Student: How does a binder fit a surface that mixes exposed aromatic rings, small polar groups and charges of both signs? That is the problem posed by this mostly helical site on a DUF4364 family protein from Eubacteriales.

The target sequence is: MLDSTYSLYKLIILYMLKKVSFPLTSTQISDLIISQKYTSYFHLQEVLHEMETSNLLTTYSKNHMTYYKITDAGLQTIEYFKNEISPEIRKEISGYLDLHSYQMRSEASTFAEYYKDGDSDYIVSCVAREGNQTLIELKLTVPTKSAAETLAENWKRKSQETYEAIMKILM

The starting minibinder, 68 residues long, is: MNLTITVRRPGETITIIKRRFRSEEELRAYVERLRRRLASPDYEVFIDVMRLSDNYYIIVQIRRRRRQ

Folding the sequences together gives this model.
Amino acid sequence: MLDSTYSLYKLIILYMLKKVSFPLTSTQISDLIISQKYTSYFHLQEVLHEMETSNLLTTYSKNHMTYYKITDAGLQTIEYFKNEISPEIRKEISGYLDLHSYQMRSEASTFAEYYKDGDSDYIVSCVAREGNQTLIELKLTVPTKSAAETLAENWKRKSQETYEAIMKILM
Amino acid sequence: MNLTITVRRPGETITIIKRRFRSEEELRAYVERLRRRLASPDYEVFIDVMRLSDNYYIIVQIRRRRRQ
């Protein structure tokens, strides 16, 4: 694809991957791209495929998700071309990443969700993984949606501490 | 303006070529010729092409194959 817009998208993705310094899922990349209104989902997938074919990034699969990791060629490319991204766009990317990079890193290894169980209670499902291994999975019943939301949010920050406490109690 | 920048690392070379082409067809012919010249049983060749403003950029990575 020799469209200059596609070329800009490649540079944006490389800039993003360089700044976070860890692999990202297609969803995490697309959330940034859509929030800043840079392109559509279908064009993004074409760009990612071209970049993988050209070895600007590599992929692996984990938990039915595709992760994208920047290569040395990708790093040299964005190092050389970063000034082709306008200062305004670079600020938008950095601002998004400043607000979301912690959650993006933790989503790769921990998650929580909740759903209604019958007419009155909520079930919160909390998972922590290390690599391909599930370290702990909890299902907790709570009486309100507000409690479920709080618990799920706290799990994302406290999962390691919770795992260690449970191990301490039960070992 | 035509420029070539090469970064050499152990087992890997990354070259960025900036130049003008009269058409996409001329660019594709150049890339095809480049790919044939660089073909090797010992090295992999990856090529990406970008168009930024009025210039074409060819990013060439040459990397040693893992079979050792």
């Amino acid at each position: 694809m020799l469209d200059s817009t596609y070329s800009l998208y490649k540079l944006i993705i490389l800039y993003m991957l360089k700044k976070v310094s860890f692999p990202l899922t297609s969803t995490q990349i697309s959330d940034l791209i859509i929030s800043q209104k840079y392109t559509s989902y279908f064009h993004l997938q074409e760009v990612l495929h071209e970049m993988e074919t050209s070895n600007l990034l590599t992929t692996y699969s984990k938990n039915h998700m595709t992760y994208y990791k920047i290569t040395d060629a990708g790093l040299q490319t964005i190092e050389y071309f970063k000034n082709e991204i306008s200062p305004e766009i670079r600020k938008e990317i950095s601002g998004y990443l400043d607000l979301h990079s912690y959650q993006m890193r933790s989503e790769a290894s921990t998650f929580a969700e909740y759903y209604k169980d019958g007419d009155s209670d909520y079930i919160v499902s909390c998972v922590a993984r290390e690599g391909n291994q599930t370290l702990i999975e909890l299902k907790l019943t709570v009486p309100t949606k507000s409690a479920a939301e709080t618990l799920a949010e706290n799990w994302k920050r406290k999962s390691q501490e919770t795992y260690e406490a449970i191990m301490k109690i039960l070992m | 303006m035509n420029l070539t920048i090469t970064v050499r690392r152990p087992g890997e070379t990354i070259t960025i070529i900036k130049r003008r082409f009269r058409s996409e067809e001329e660019l594709r012919a150049y890339v095809e010729r480049l790919r044939r010249r660089l073909a090797s049983p010992d090295y992999e060749v990856f090529i990406d092409v970008m168009r930024l403003s009025d210039n074409y950029y060819i990013i060439v990575q040459i990397r040693r194959r893992r079979r050792q």

Tutor: It has to cover greasy surface without leaving buried polar groups short of partners. Every structure and every verdict on binding here comes from computation, not measurement. Each round makes substitutions in the template, meaning the best binder so far.

Student: Is D48->F, on strand 3, harmful or helpful to the complex?

Tutor: Harmful, by prediction. The aspartate forms a salt bridge with target K10 and a hydrogen bond with target S54. Phenylalanine lies against target K10, E50, S54 and L56 but can make neither bond, which probably explains the loss. The template stays.

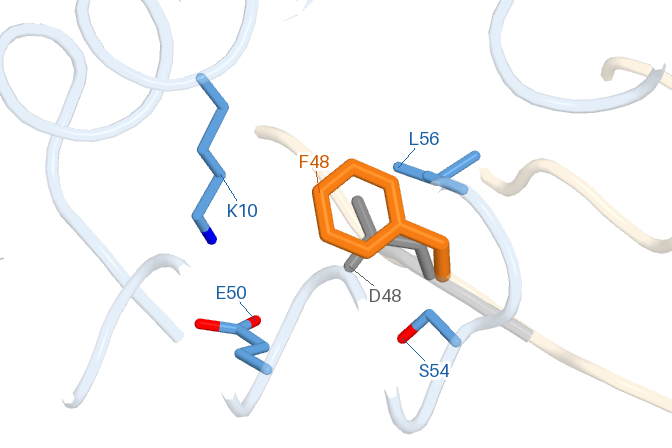
Binder D48->F beside target K10, E50, S54 and L56, with the old side chain gray, the new one orange and target residues blue. Each close-up shows one of several predicted models, with close polar atoms joined by dashes; some don't hold up in repeat predictions, and the text doesn't count them.

Student: Does Y57->L, on strand 4, compromise recognition of the target?

Tutor: Yes, predicted recognition suffers, so tyrosine stays. Its ring touches both Y80 and F81 of the target, whereas leucine reaches only F81. A salt bridge appears between binder K18 and target E84, but apparently cannot make up for the poorer packing.

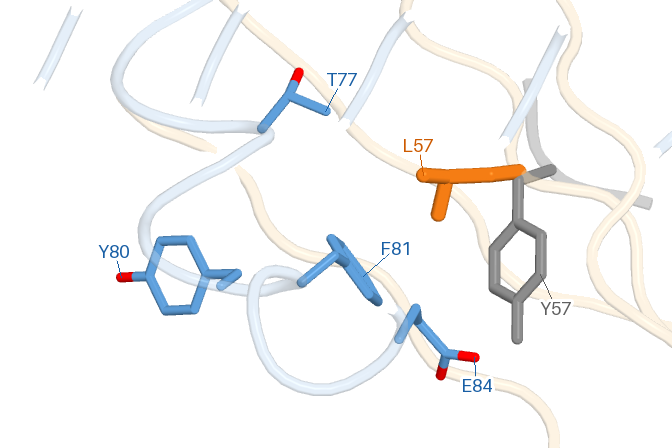
Binder Y57->L with target T77, Y80, F81 and E84.

Student: Does L3->Y, on strand 1, leave binding unchanged?

Tutor: Yes, predicted binding is about the same, and the substitution is not kept. Leucine only grazes target Y80, while tyrosine rests against it and forms a hydrogen bond. Binder V7 loses touch with target Q76, which may offset that gain.

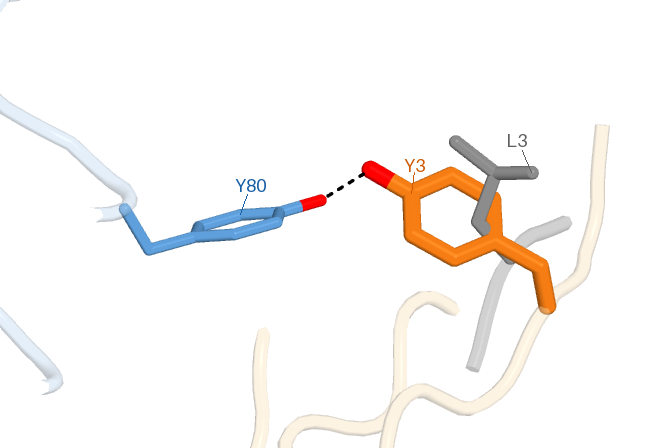
Binder L3->Y with target Y80.

Student: Does I16->V/M50->L harm or help the complex?

Tutor: It is predicted to harm it, and is dropped. On strand 2, valine still touches target Y80 and F81. On strand 3, leucine gains target F81 but loses methionine's contacts with target L11 and T77. The flexible, unbranched methionine may fit better, though either substitution could be responsible.

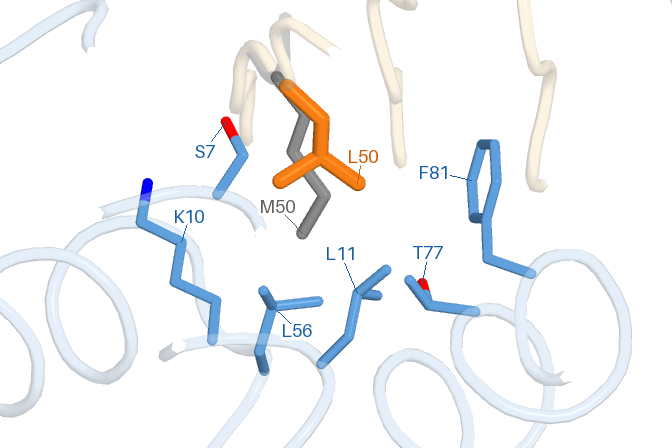
Binder M50->L among target S7, K10, L11, T77 and F81.

Student: Does E12->Q, on strand 2, compromise recognition?

Tutor: No, predicted recognition improves, and Q12 enters the template. Glutamate places a negative charge near target D72. Glutamine is similar in size but neutral, and its amide can donate a hydrogen bond to that aspartate. A likely repulsion thus becomes an attraction. Binder M50 also picks up target F81.

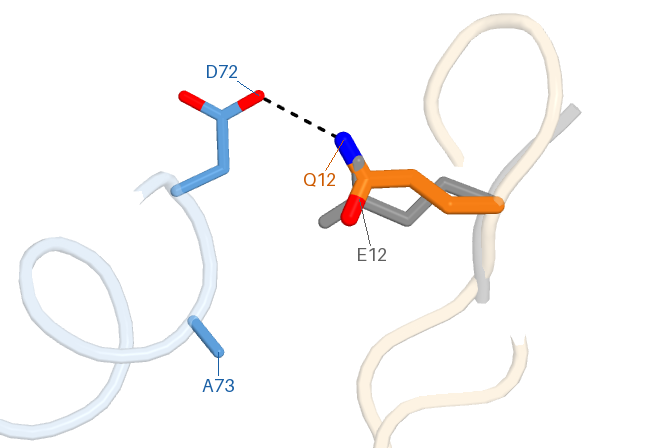
Binder E12->Q with target D72 and A73.

Student: Is binding unchanged by I5->L/V7->I, both on strand 1?

Tutor: Essentially yes, as modelled, so the template stands. Binder position 5 still meets target Y80, and position 7 still meets target Q76. Similar aliphatic side chains seem to do the same job here.

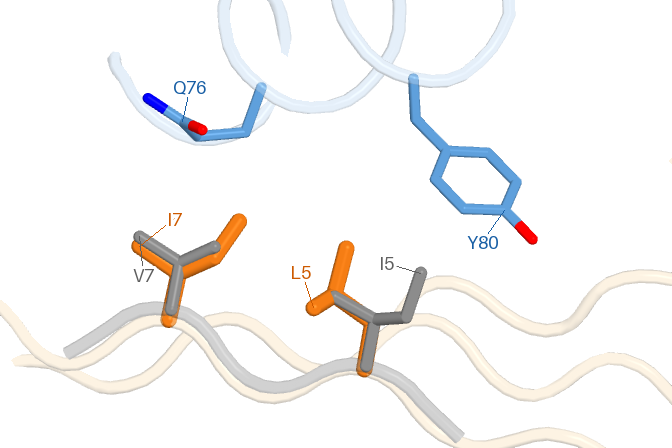
Binder I5->L/V7->I with target Q76 and Y80.

Student: Is M50->I/Y57->N helpful or harmful?

Tutor: The prediction says harmful, and neither is kept. Isoleucine gives up target S7 and L11, and asparagine gives up target Y80. Binder D48 also loses its hydrogen bond to target S54. Shorter side chains plausibly leave this region underfilled, but their effects cannot be separated.

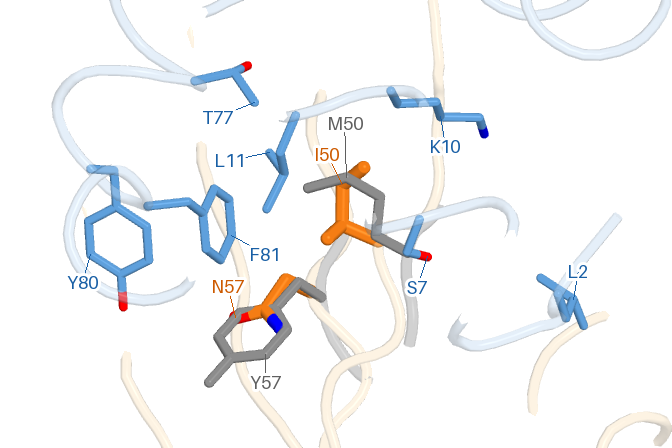
Binder M50->I/Y57->N with target S7, K10, L11, Y80 and F81.

Student: Is recognition compromised by E24->R/D48->F?

Tutor: Yes, severely in the prediction, so the pair is discarded. On helix 1, arginine touches target L2 just as glutamate does. Phenylalanine again removes the bonds to target K10 and S54. That fits the first round, though the contacts do not explain why this drop is larger.

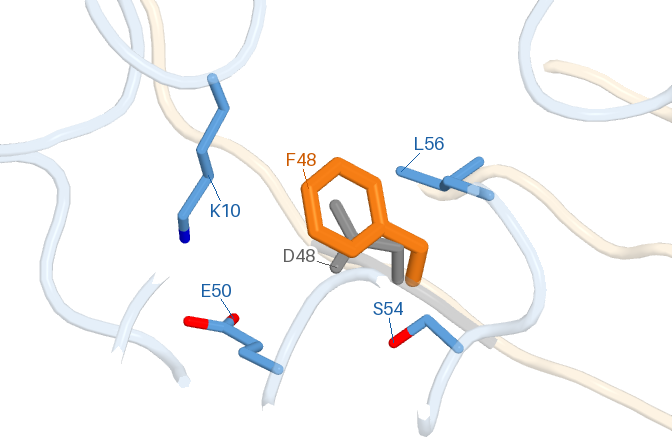
Binder D48->F with target K10, E50, S54 and L56.

Student: Does F46->Y/L52->V, both on strand 3, leave binding where it is?

Tutor: Yes, computed binding hardly moves, and the template stays. Tyrosine preserves the ring's contacts with target S54 and N55. Valine holds target F81 and E84 but lets go of S7 and L11, at no evident net cost in this pairing.

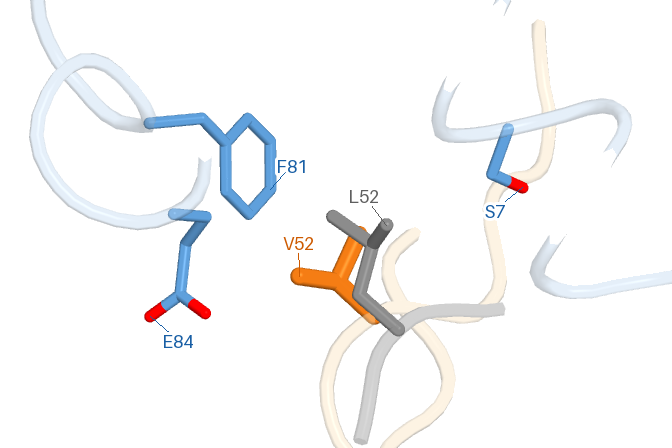
Binder L52->V with target S7, F81 and E84, the old binder superimposed on the new pose.

Student: Does I5->L/E24->A help or hurt?

Tutor: Neither; it is predicted to be roughly neutral and is not adopted. Leucine again maintains contact with target Y80, while alanine scarcely reaches target L2. The glutamate's contact there therefore seems to matter little.

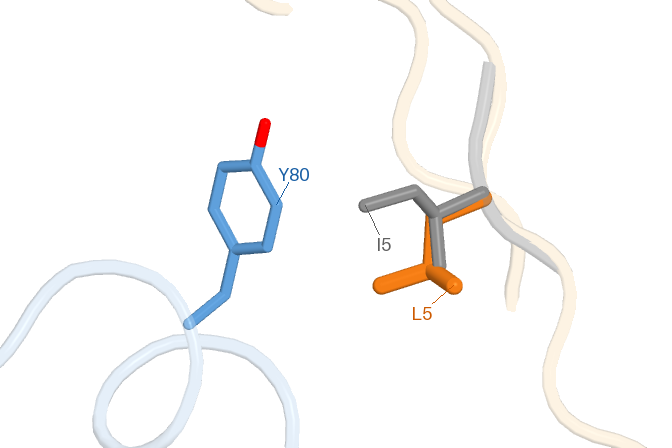
Binder I5->L with target Y80.

Student: Does I14->R/I47->V compromise recognition?

Tutor: Yes, predicted recognition falls sharply, so the template holds. Binder I14, on strand 2, nestles against target D72, A73 and Q76. Arginine keeps Q76 and hydrogen-bonds to target T77, but leaves the other two, and binder Q12 loses its bond to D72. On strand 3, valine makes a backbone hydrogen bond to target S54, which isoleucine only brushes in the template. The bulky arginine is the likelier cause, although it is not tested alone.

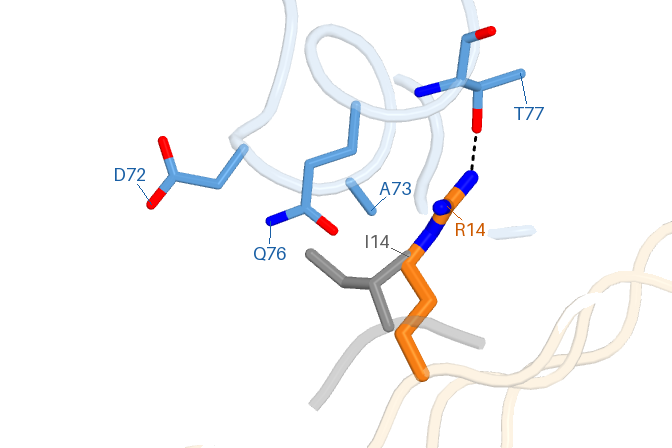
Binder I14->R with target D72, A73, Q76 and T77.

Student: Does binding stay the same with I14->V/F46->L?

Tutor: No, predicted binding goes far down, and both are dropped. Valine no longer reaches target D72, and leucine keeps target N55 but loses S54. The hydrogen bonds from binder Q12 and D48 to those lost partners disappear too. Perhaps the larger hydrophobic side chains help hold the nearby polar pairs in place.

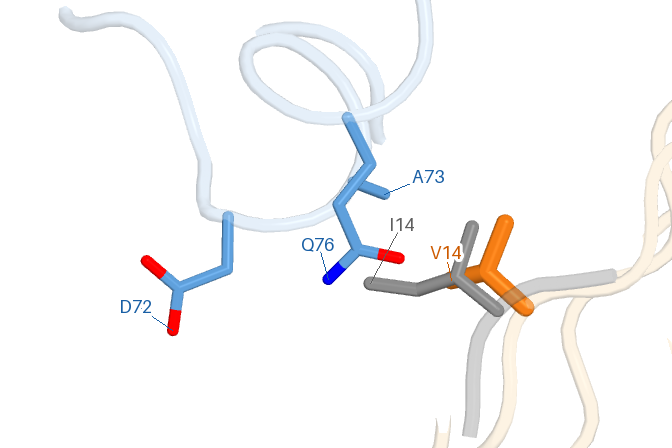
Binder I14->V with target D72, A73 and Q76.

Student: Is I14->H/Q61->E harmful or helpful to the complex?

Tutor: Very harmful, as computed, and it is not kept. Binder Q61, on strand 4, ordinarily hydrogen-bonds to target N55 and shares target A73 with binder I14. This variant cannot be placed reliably on the target, so its contacts are unknown. A polar ring and a new negative charge may suit that patch poorly, but that is conjecture.

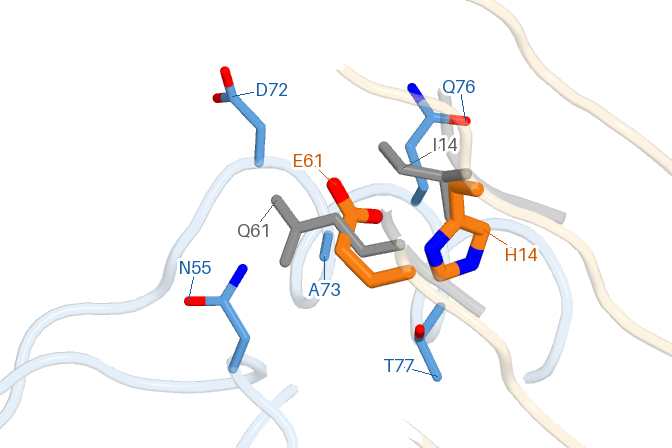
Binder I14->H/Q61->E with target N55, D72, A73, Q76 and T77.

Student: Does Q61->N alone impair recognition?

Tutor: Yes, modelled recognition is impaired, so glutamine stays. Asparagine, one methylene shorter, still touches target A73 but misses the hydrogen bond to target N55. The bond between binder Q12 and target D72 also goes. On this template, those losses probably account for the decline.

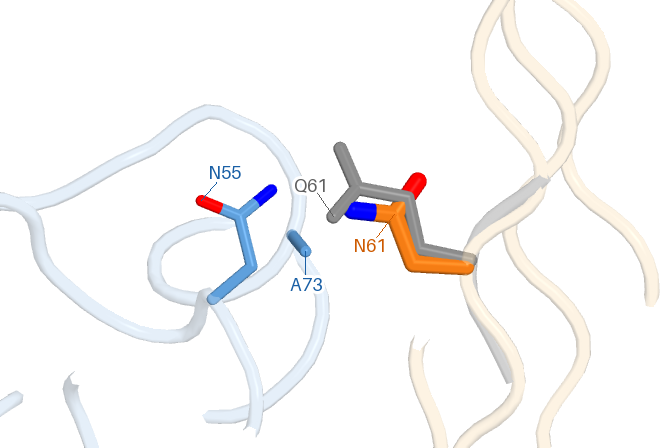
Binder Q61->N with target N55 and A73.

Student: Does L52->F/Q61->K leave binding unchanged?

Tutor: No, expected binding drops steeply, and the template stands. The pair puts a larger side chain where leucine meets target L11 and F81, and a positive charge where glutamine bonds to target N55. No trustworthy arrangement of the complex emerges, so contacts cannot tell us which matters.

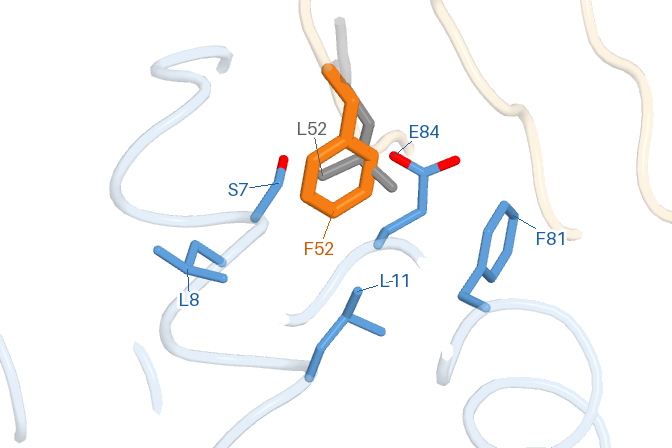
Binder L52->F with target S7, L8, L11, F81 and E84.

Student: Does R51->Y/L52->F, on strand 3, harm or help?

Tutor: It helps in the prediction, and both join the template. Tyrosine keeps arginine's contact with target L2 and its backbone hydrogen bond to target S7, and adds target D3. Phenylalanine retains target S7, L11, F81 and E84 and also reaches L8. The rings seem to cover the surface more fully, though neither earns the credit alone. Since F52 is accommodated here, lysine becomes the main suspect in the previous round.

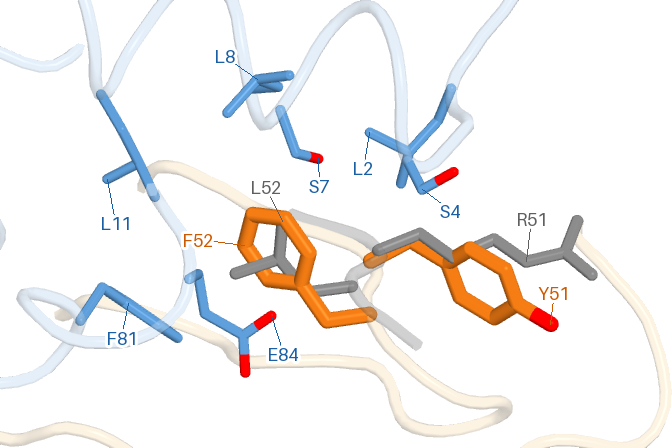
Binder R51->Y/L52->F with target L2, S7, L8, L11, F81 and E84.

Student: Does K18->R/Q61->N compromise recognition?

Tutor: No, predicted recognition improves, and both are carried forward. Neither lysine nor arginine at binder position 18, on strand 2, makes a lasting target contact. Asparagine touches target A73 and this time preserves the hydrogen bond to target N55, so it is not inherently too short. The difference from its earlier showing may come from binder R18 or from the altered template; the contacts do not explain the gain.

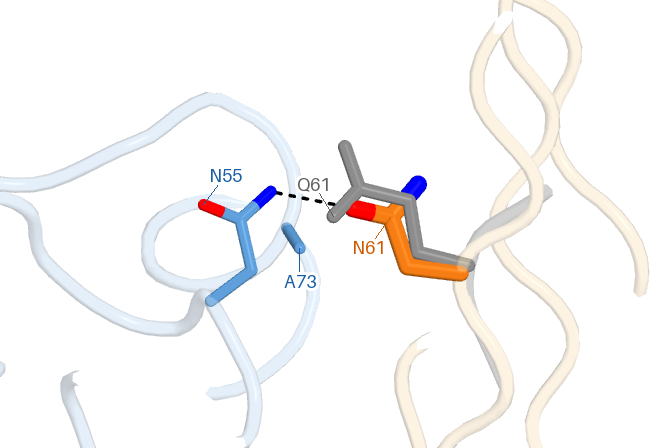
Binder Q61->N with target N55 and A73.

Student: Which design is best overall?

Tutor: The one carrying E12->Q/K18->R/R51->Y/L52->F/Q61->N. It is predicted to bind far better than the starting design, and its interface is modelled with confidence.

Its sequence is: MNLTITVRRPGQTITIIRRRFRSEEELRAYVERLRRRLASPDYEVFIDVMYFSDNYYIIVNIRRRRRQ

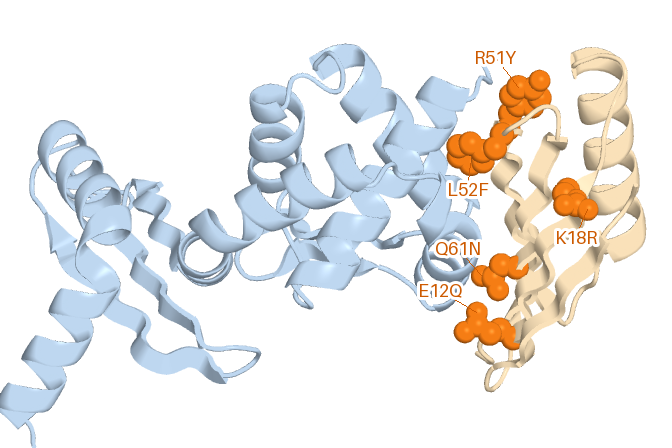
The whole final complex, with the target pale blue, the binder pale orange and side chains that differ from the start as orange spheres.

Student: So what does this target want from a binder?

Tutor: The predictions favor a sheet with substantial side chains over the patch around target L11, Y80 and F81: flexible M50 and aromatic F52 and Y57 on the binder, with Y51 covering target L2 and D3. They also favor matched polar partners. Binder D48 supplies an acid for target K10 and S54, binder Q12 a neutral amide for target D72, and binder position 61 an amide that can reach target N55, with the better length depending on context. Binder I14 and a ring at position 46 appear to support these pairs, though that evidence comes from double substitutions.

Conservative swaps at binder positions 5 and 7, tyrosine at 3 and alanine at 24 look tolerated. The predictions argue against an acid facing target D72, phenylalanine in place of binder D48, and a smaller side chain at 57. With less certainty about individual causes, they also disfavor branching at 50, a charge at 61 and the replacements tried for binder I14.